# Substitutions in a minibinder against a deazaflavin-dependent oxidoreductase

The target was a nitroreductase family deazaflavin-dependent oxidoreductase from Alphaproteobacteria, possibly one domain of the full protein. Its site combined an N-terminal helix, a basic loop and the following strand, and a second loop with neighbouring hydrophobic residues.

Target sequence: MSTPKFDDIPKDINALIAAHIKQYLTDPEAAHMWDARPVGLPGEATTLLLTTIGRKSGEPRHVPLLYVDDGDGYLIIGSKGGNVDHPVWFLNLQANPECEIRVGAPPIKARARVLEGDERARAWKKITDLHHVYAKYQARADRQIPVVRLEPIKE

Starting 88-residue binder: SKLDDFKIKEMKKIFKEQPKDAEALWNFLIDVADEKDDEGLIKILKDLKAKGASKEEIAKSFVDYVKKNGLVEKIAKAVFDKGKDAIN

A model of the two together, with the target as the first chain:
């Protein structure tokens, strides 16, 4: 079993992401497990679809993300593969922390919380123990990679 | 410039690689416009969506705006990096 090269972004990644968004919007159960080899993981991983509000456009913006379960919440990471800039979905959440998530299921409302201090440190250790690649991304980044906890809103 | 022409050509290749439906390209480009806080580009994209513009019309209008406003380098970088948002 070959492991794809971790530092390269495949030329077709934009098409793969667009297709995954479409699948998540029409069949979230089928979209939940995703072949993450194009983004440097060894196989399939669980994903959620995050829907944020564009901070300038006001339009809903969808992005499929890998996540780590954290009790009644979900951890997502703003690594952007170690890029110098934060991902757009993080900027959108900073402007409006209310969002929707699809975790292999129809959408639910959630609120994003950026983890800090000891809480962030514990989450980061949990994440990197599961997925060593994030330590490599942090070594490449000139910024502290944010850890965000998505917390379902009770109604 | 020759550098701008090359960057435009590369952006067009990425646009062609998007799924056939116009909505996919629109979603790709509105994210770029949000990232760069370009209100004029956001307005153009919203108007194109409202009138049901084709994928080809969306691509052309986007490129025309970017060229006219001297934004090729800034916007091309955002287009080339867009897929990295999903690498978390």
């Amino acid at each position: 079993m070959s492991t794809p090269k971790f530092d390269d972004i495949p030329k077709d990644i934009n098409a793969l992401i667009a297709a995954h968004i479409k699948q998540y919007l029409t069949d979230p159960e089928a979209a939940h497990m995703w072949d993450a080899r194009p983004v440097g993981l060894p196989g399939e991983a669980t994903t959620l679809l995050l829907t944020t509000i564009g901070r300038k456009s006001g339009e809903p913006r969808h992005v499929p993300l890998l996540y780590v379960d954290d009790g009644d919440g979900y951890l997502i990471i703003g690594s952007k593969g170690g890029n110098v800039d934060h991902p757009v979905w993080f900027l959108n959440l900073q402007a409006n922390p209310e969002c929707e998530i699809r975790v292999g299921a129809p959408p639910i409302k959630a609120r994003a919380r950026v983890l800090e201090g000891d809480e962030r440190a514990r989450a980061w250790k949990k994440i990197t123990d599961l997925h060593h690649v994030y330590a490599k991304y942090q070594a490449r980044a000139d910024r502290q990679i944010p850890v965000v906890r998505l917390e379902p809103i009770k109604e | 410039s020759k550098l701008d022409d090359f960057k435009i050509k590369e952006m067009k290749k990425i646009f062609k690689e998007q799924p056939k439906d116009a909505e996919a390209l629109w979603n790709f480009l509105i994210d770029v416009a949000d990232e760069k806080d370009d209100e004029g580009l956001i307005k153009i994209l919203k108007d194109l969506k409202a009138k049901g513009a084709s994928k080809e019309e969306i691509a052309k209008s986007f490129v025309d705006y970017v060229k006219k406003n001297g934004l090729v380098e800034k916007i091309a970088k955002a287009v080339f990096d867009k897929g990295k948002d999903a690498i978390n």

Binder helix 2 lay along target R55 to R61, while helix 5 and the tail reached around target S79 to W89. All structures and effects on binding described here were computed, not measured.

## Step 1: D34->H and G83->E

Together, these substitutions decreased predicted affinity. Binder D34 in helix 2 had hydrogen-bonded to the target's R55 to S57 loop, and G83 in helix 5 to target N14 through its backbone. The variant could not be placed reliably, so its contacts were unknown and neither change could be singled out.

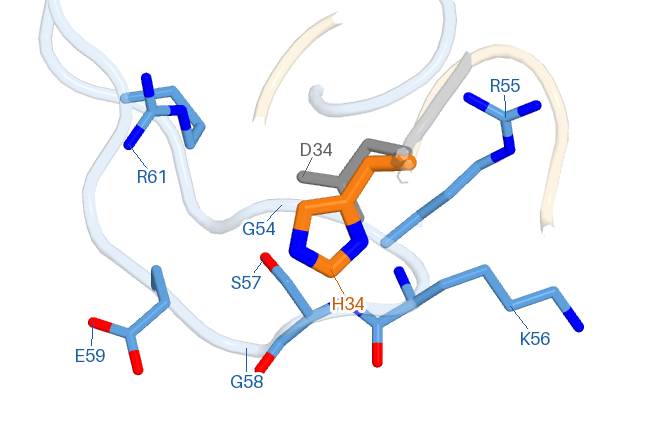
D34->H near target G54 to R61, with the variant laid onto the earlier pose, the old side chain gray, the new one orange and target residues blue. Each close-up shows one of several predicted models, with close polar atoms joined by dashes; only those that persist from model to model count as bonds in the text.

## Step 2: K84->L

Predicted affinity increased, and this became the working design. In helix 5, leucine kept the lysine's packing against target I9 and K80 and added N83. It probably suited this spot by offering a nonpolar surface without putting a positive charge beside K80.

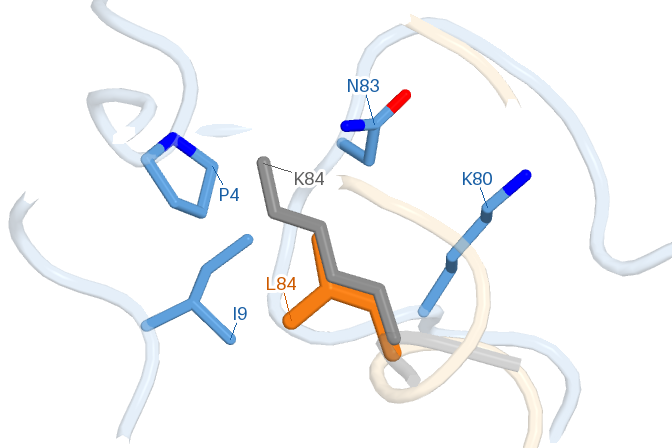
K84->L with target I9, K80 and N83.

## Step 3: E17->L

This substitution sharply decreased predicted affinity. The glutamate in binder helix 1 had only grazed target K11 and A15, and the leucine variant had no dependable binding geometry. Such marginal contacts did not explain the loss.

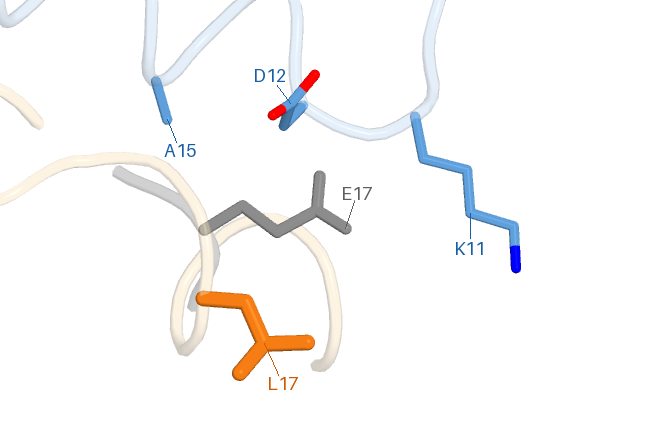
E17->L beside target K11, D12 and A15.

## Step 4: K7->L

Predicted affinity fell steeply. Binder K7, also in helix 1, had made no persistent target contact, yet with leucine the model could not settle on a complex. Any effect was presumably indirect.

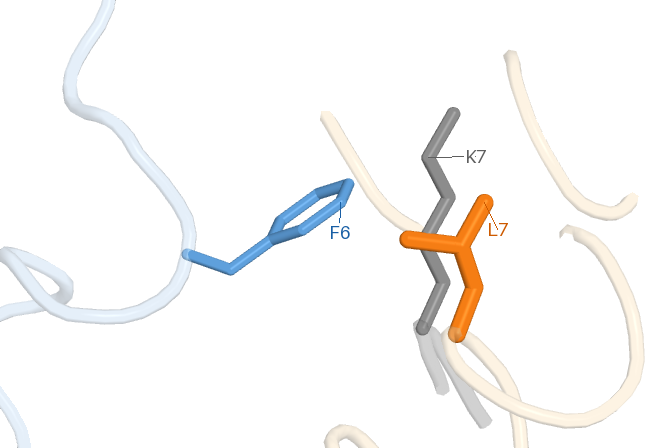
K7->L and target F6.

## Step 5: P19->L and I75->Y

The pair produced a large increase in predicted affinity and was carried forward. In the loop after helix 1, proline had rested on target A18, whereas leucine only brushed N14. Position 75 in helix 5 had no lasting target contact before or after.

Meanwhile, binder Q18 gained hydrogen bonds to the backbone of target K11 and N14, and packed against D12. Removing proline may have freed the loop to reposition Q18, but the tyrosine could also have contributed.

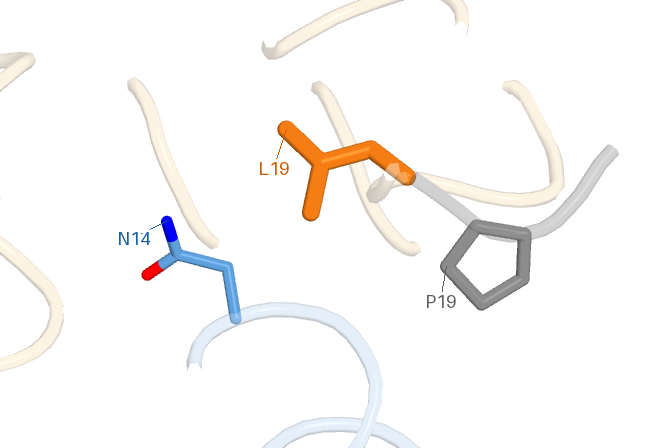
P19->L near target N14, with the old binder laid onto the new pose.

## Step 6: L19->V and D85->S

Predicted affinity decreased greatly. Valine gave up the light touch on target N14. In binder helix 5, serine retained contacts with target P87 and W89 but lost the aspartate's salt bridge to K80 and hydrogen bond to the V88 backbone. Binder I87 also lost its backbone pairing with target K80 and G81. Losing the carboxylate seemed the likelier cause, though it was not tested alone.

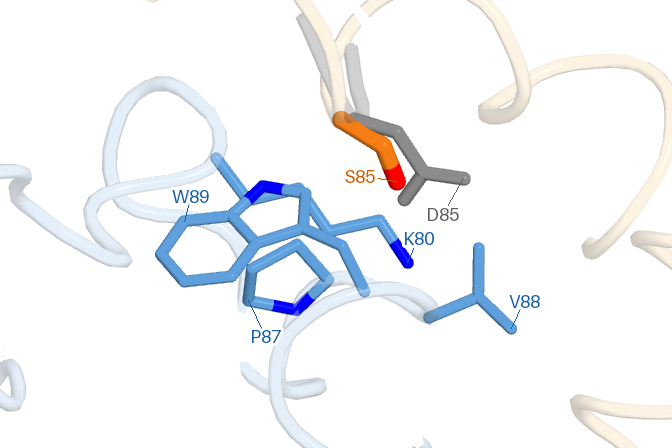
D85->S with target K80, P87, V88 and W89.

## Step 7: A24->D

An increase in predicted affinity made this the working design. The alanine in helix 2 had not engaged the target, while aspartate formed a salt bridge with target K22. That new charge pair plausibly accounted for the gain.

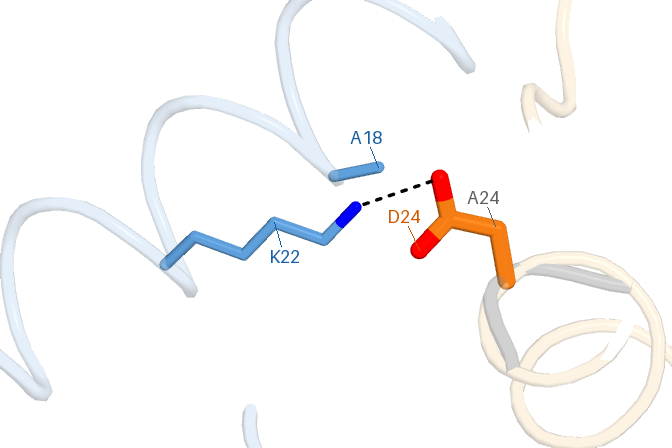
A24->D beside target A18 and K22.

## Step 8: D34->N

Despite the similar shape, predicted affinity dropped sharply. Asparagine still hydrogen-bonded to the backbone of the target's R55 to S57 loop and newly reached N92, but lost the packing and side-chain hydrogen bond with S57. At the tail, binder N88 slipped off target L65. A carboxylate probably suited this basic loop better, consistent with the histidine variant in step 1.

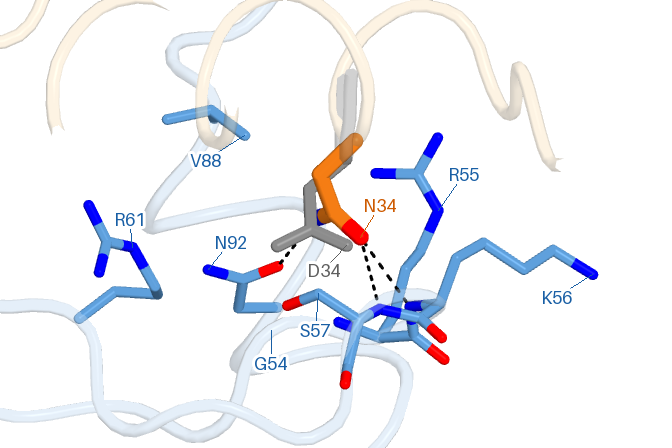
D34->N among target G54 to S57, R61 and N92.

## Step 9: F6->R

Predicted affinity was essentially unchanged, so the working design stayed. Neither side chain at this helix 1 position made sustained contact with the target, which fitted its tolerance of such different chemistry.

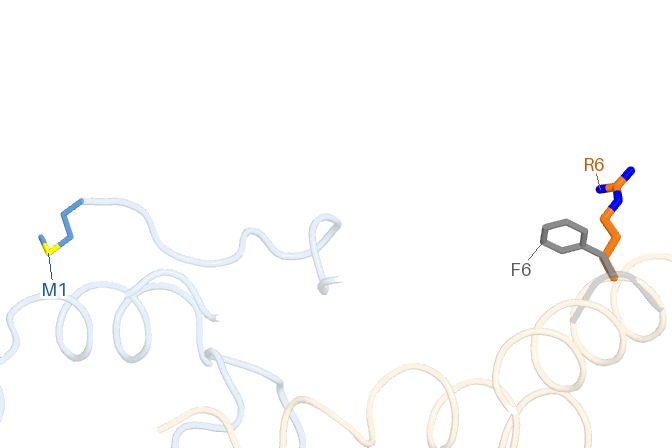
F6->R and target M1.

## Step 10: N88->F

This left predicted affinity about level and was not kept. The binder's terminal asparagine had packed against target L65 and hydrogen-bonded to L66 and Y134. Phenylalanine instead lay against target P10, I13, V39 and Y137, with its backbone bonded to S79. Hydrophobic packing apparently made up for the lost polar contacts.

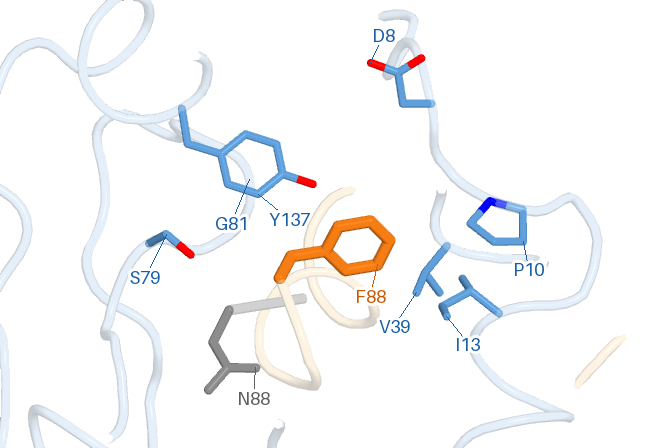
N88->F among target P10, I13, V39, S79 and Y137.

## Step 11: D31->Q and I87->A

A large decrease in predicted affinity followed. In helix 2, glutamine still touched target R61 but lost the aspartate's salt bridge to it and its packing on V88. Binder N27 and I30 also let go of R61. In the tail, alanine preserved backbone pairing with target K80 and G81 but lost the contacts with V39 and S79. Either substitution could have been costly.

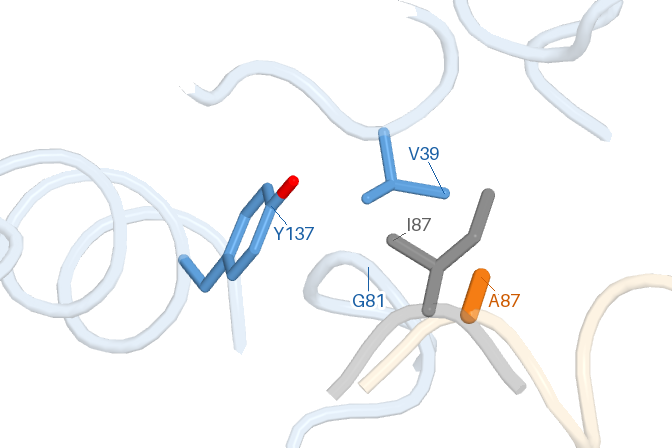
I87->A with target V39, G81 and Y137.

## Step 12: D81->M

Predicted affinity decreased. The aspartate in helix 5 had hydrogen-bonded to target N83, whereas methionine merely packed against it, and binder L84 and I87 lost their hold on target F6 and V39. These losses seemingly outweighed any relief from removing a negative charge near the target's D85.

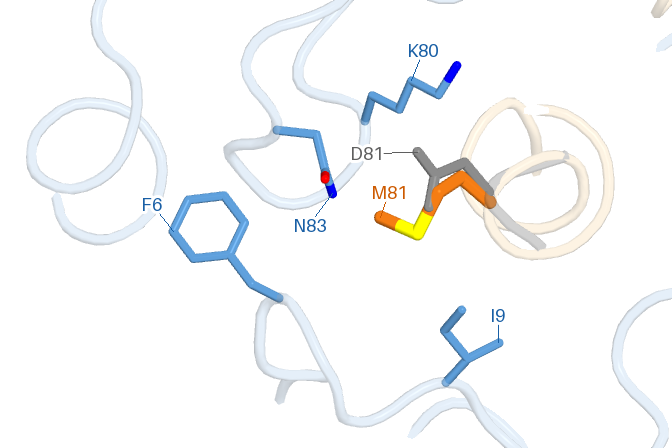
D81->M near target F6, I9, K80 and N83.

## Step 13: Q18->F and D37->G

These substitutions lowered predicted affinity. At the end of helix 1, phenylalanine kept the packing on target D12 but lost glutamine's hydrogen bonds to K11, N14 and A15. In the loop after helix 2, glycine removed a salt bridge to target K56 and scarcely reached R55 or K56. The two effects could not be separated here.

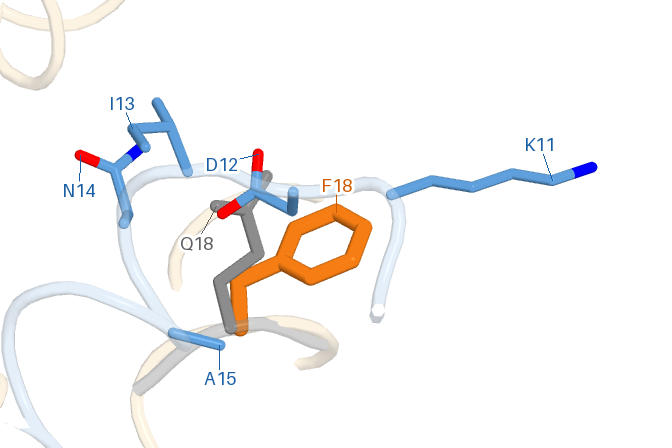
Q18->F against target K11 to A15.

## Step 14: D37->N

Predicted affinity barely moved, and the aspartate was retained. Asparagine traded the salt bridge with target K56 for packing against R55 and K56. The charge thus looked dispensable, hinting that step 13 had suffered from losing Q18, or from glycine's flexibility and lack of a side chain.

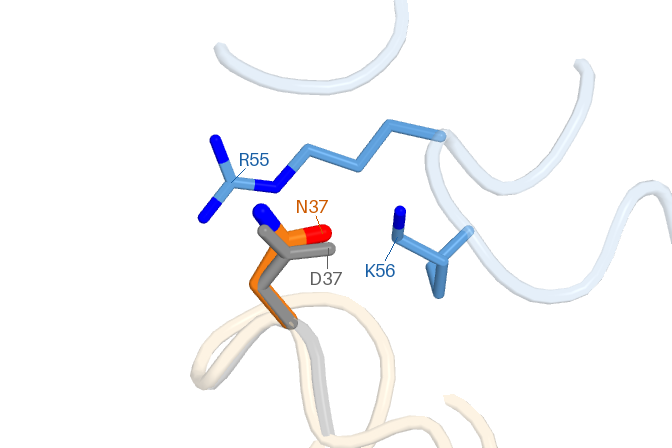
D37->N beside target R55 and K56.

## Step 15: D31->S

On its own, this substitution greatly decreased predicted affinity. The short, neutral serine hardly reached target R61 or V88, and the salt bridge to R61 was gone. Together with step 11, this suggested that the arginine needed an acidic partner at this position.

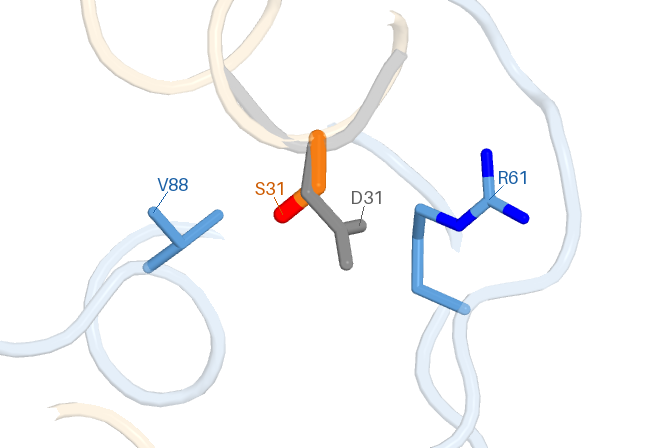
D31->S with target R61 and V88.

## The final design

The best design came from step 7 and carried P19->L, A24->D, I75->Y and K84->L. Its predicted affinity was far higher than at the start, and its interface was modelled with confidence.

Final sequence: SKLDDFKIKEMKKIFKEQLKDAEDLWNFLIDVADEKDDEGLIKILKDLKAKGASKEEIAKSFVDYVKKNGLVEKYAKAVFDKGLDAIN

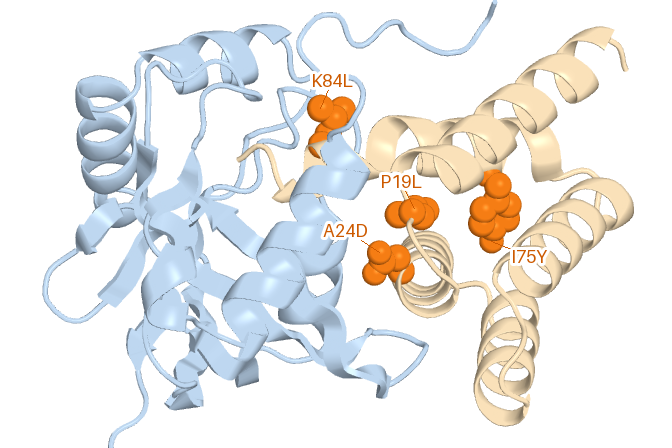
The final complex, with the target pale blue, the binder pale orange and the side chains that differ from the start as orange spheres.

## What this target wants from a binder

The predictions favored well-placed carboxylates, above all binder D31 against target R61 and D34 in the R55 to S57 loop. Binder D24 facing target K22 and D81 bonding to target N83 also helped. Binder D85 at target K80 probably mattered too, though it was only changed in a pair.

They favored leucine over lysine at binder position 84, against target I9, and L19 with Y75 as a combination. On evidence from paired substitutions only, they also supported a hydrogen-bonding glutamine at binder 18 and a bulky hydrophobic residue at 87.

The tested changes at binder positions 6 and 88, and asparagine at 37, were tolerated. The predictions argued against neutralizing D31, D34 or D81, even with a close mimic such as asparagine at 34, and against replacing binder K7 or E17 with leucine, however peripheral they looked.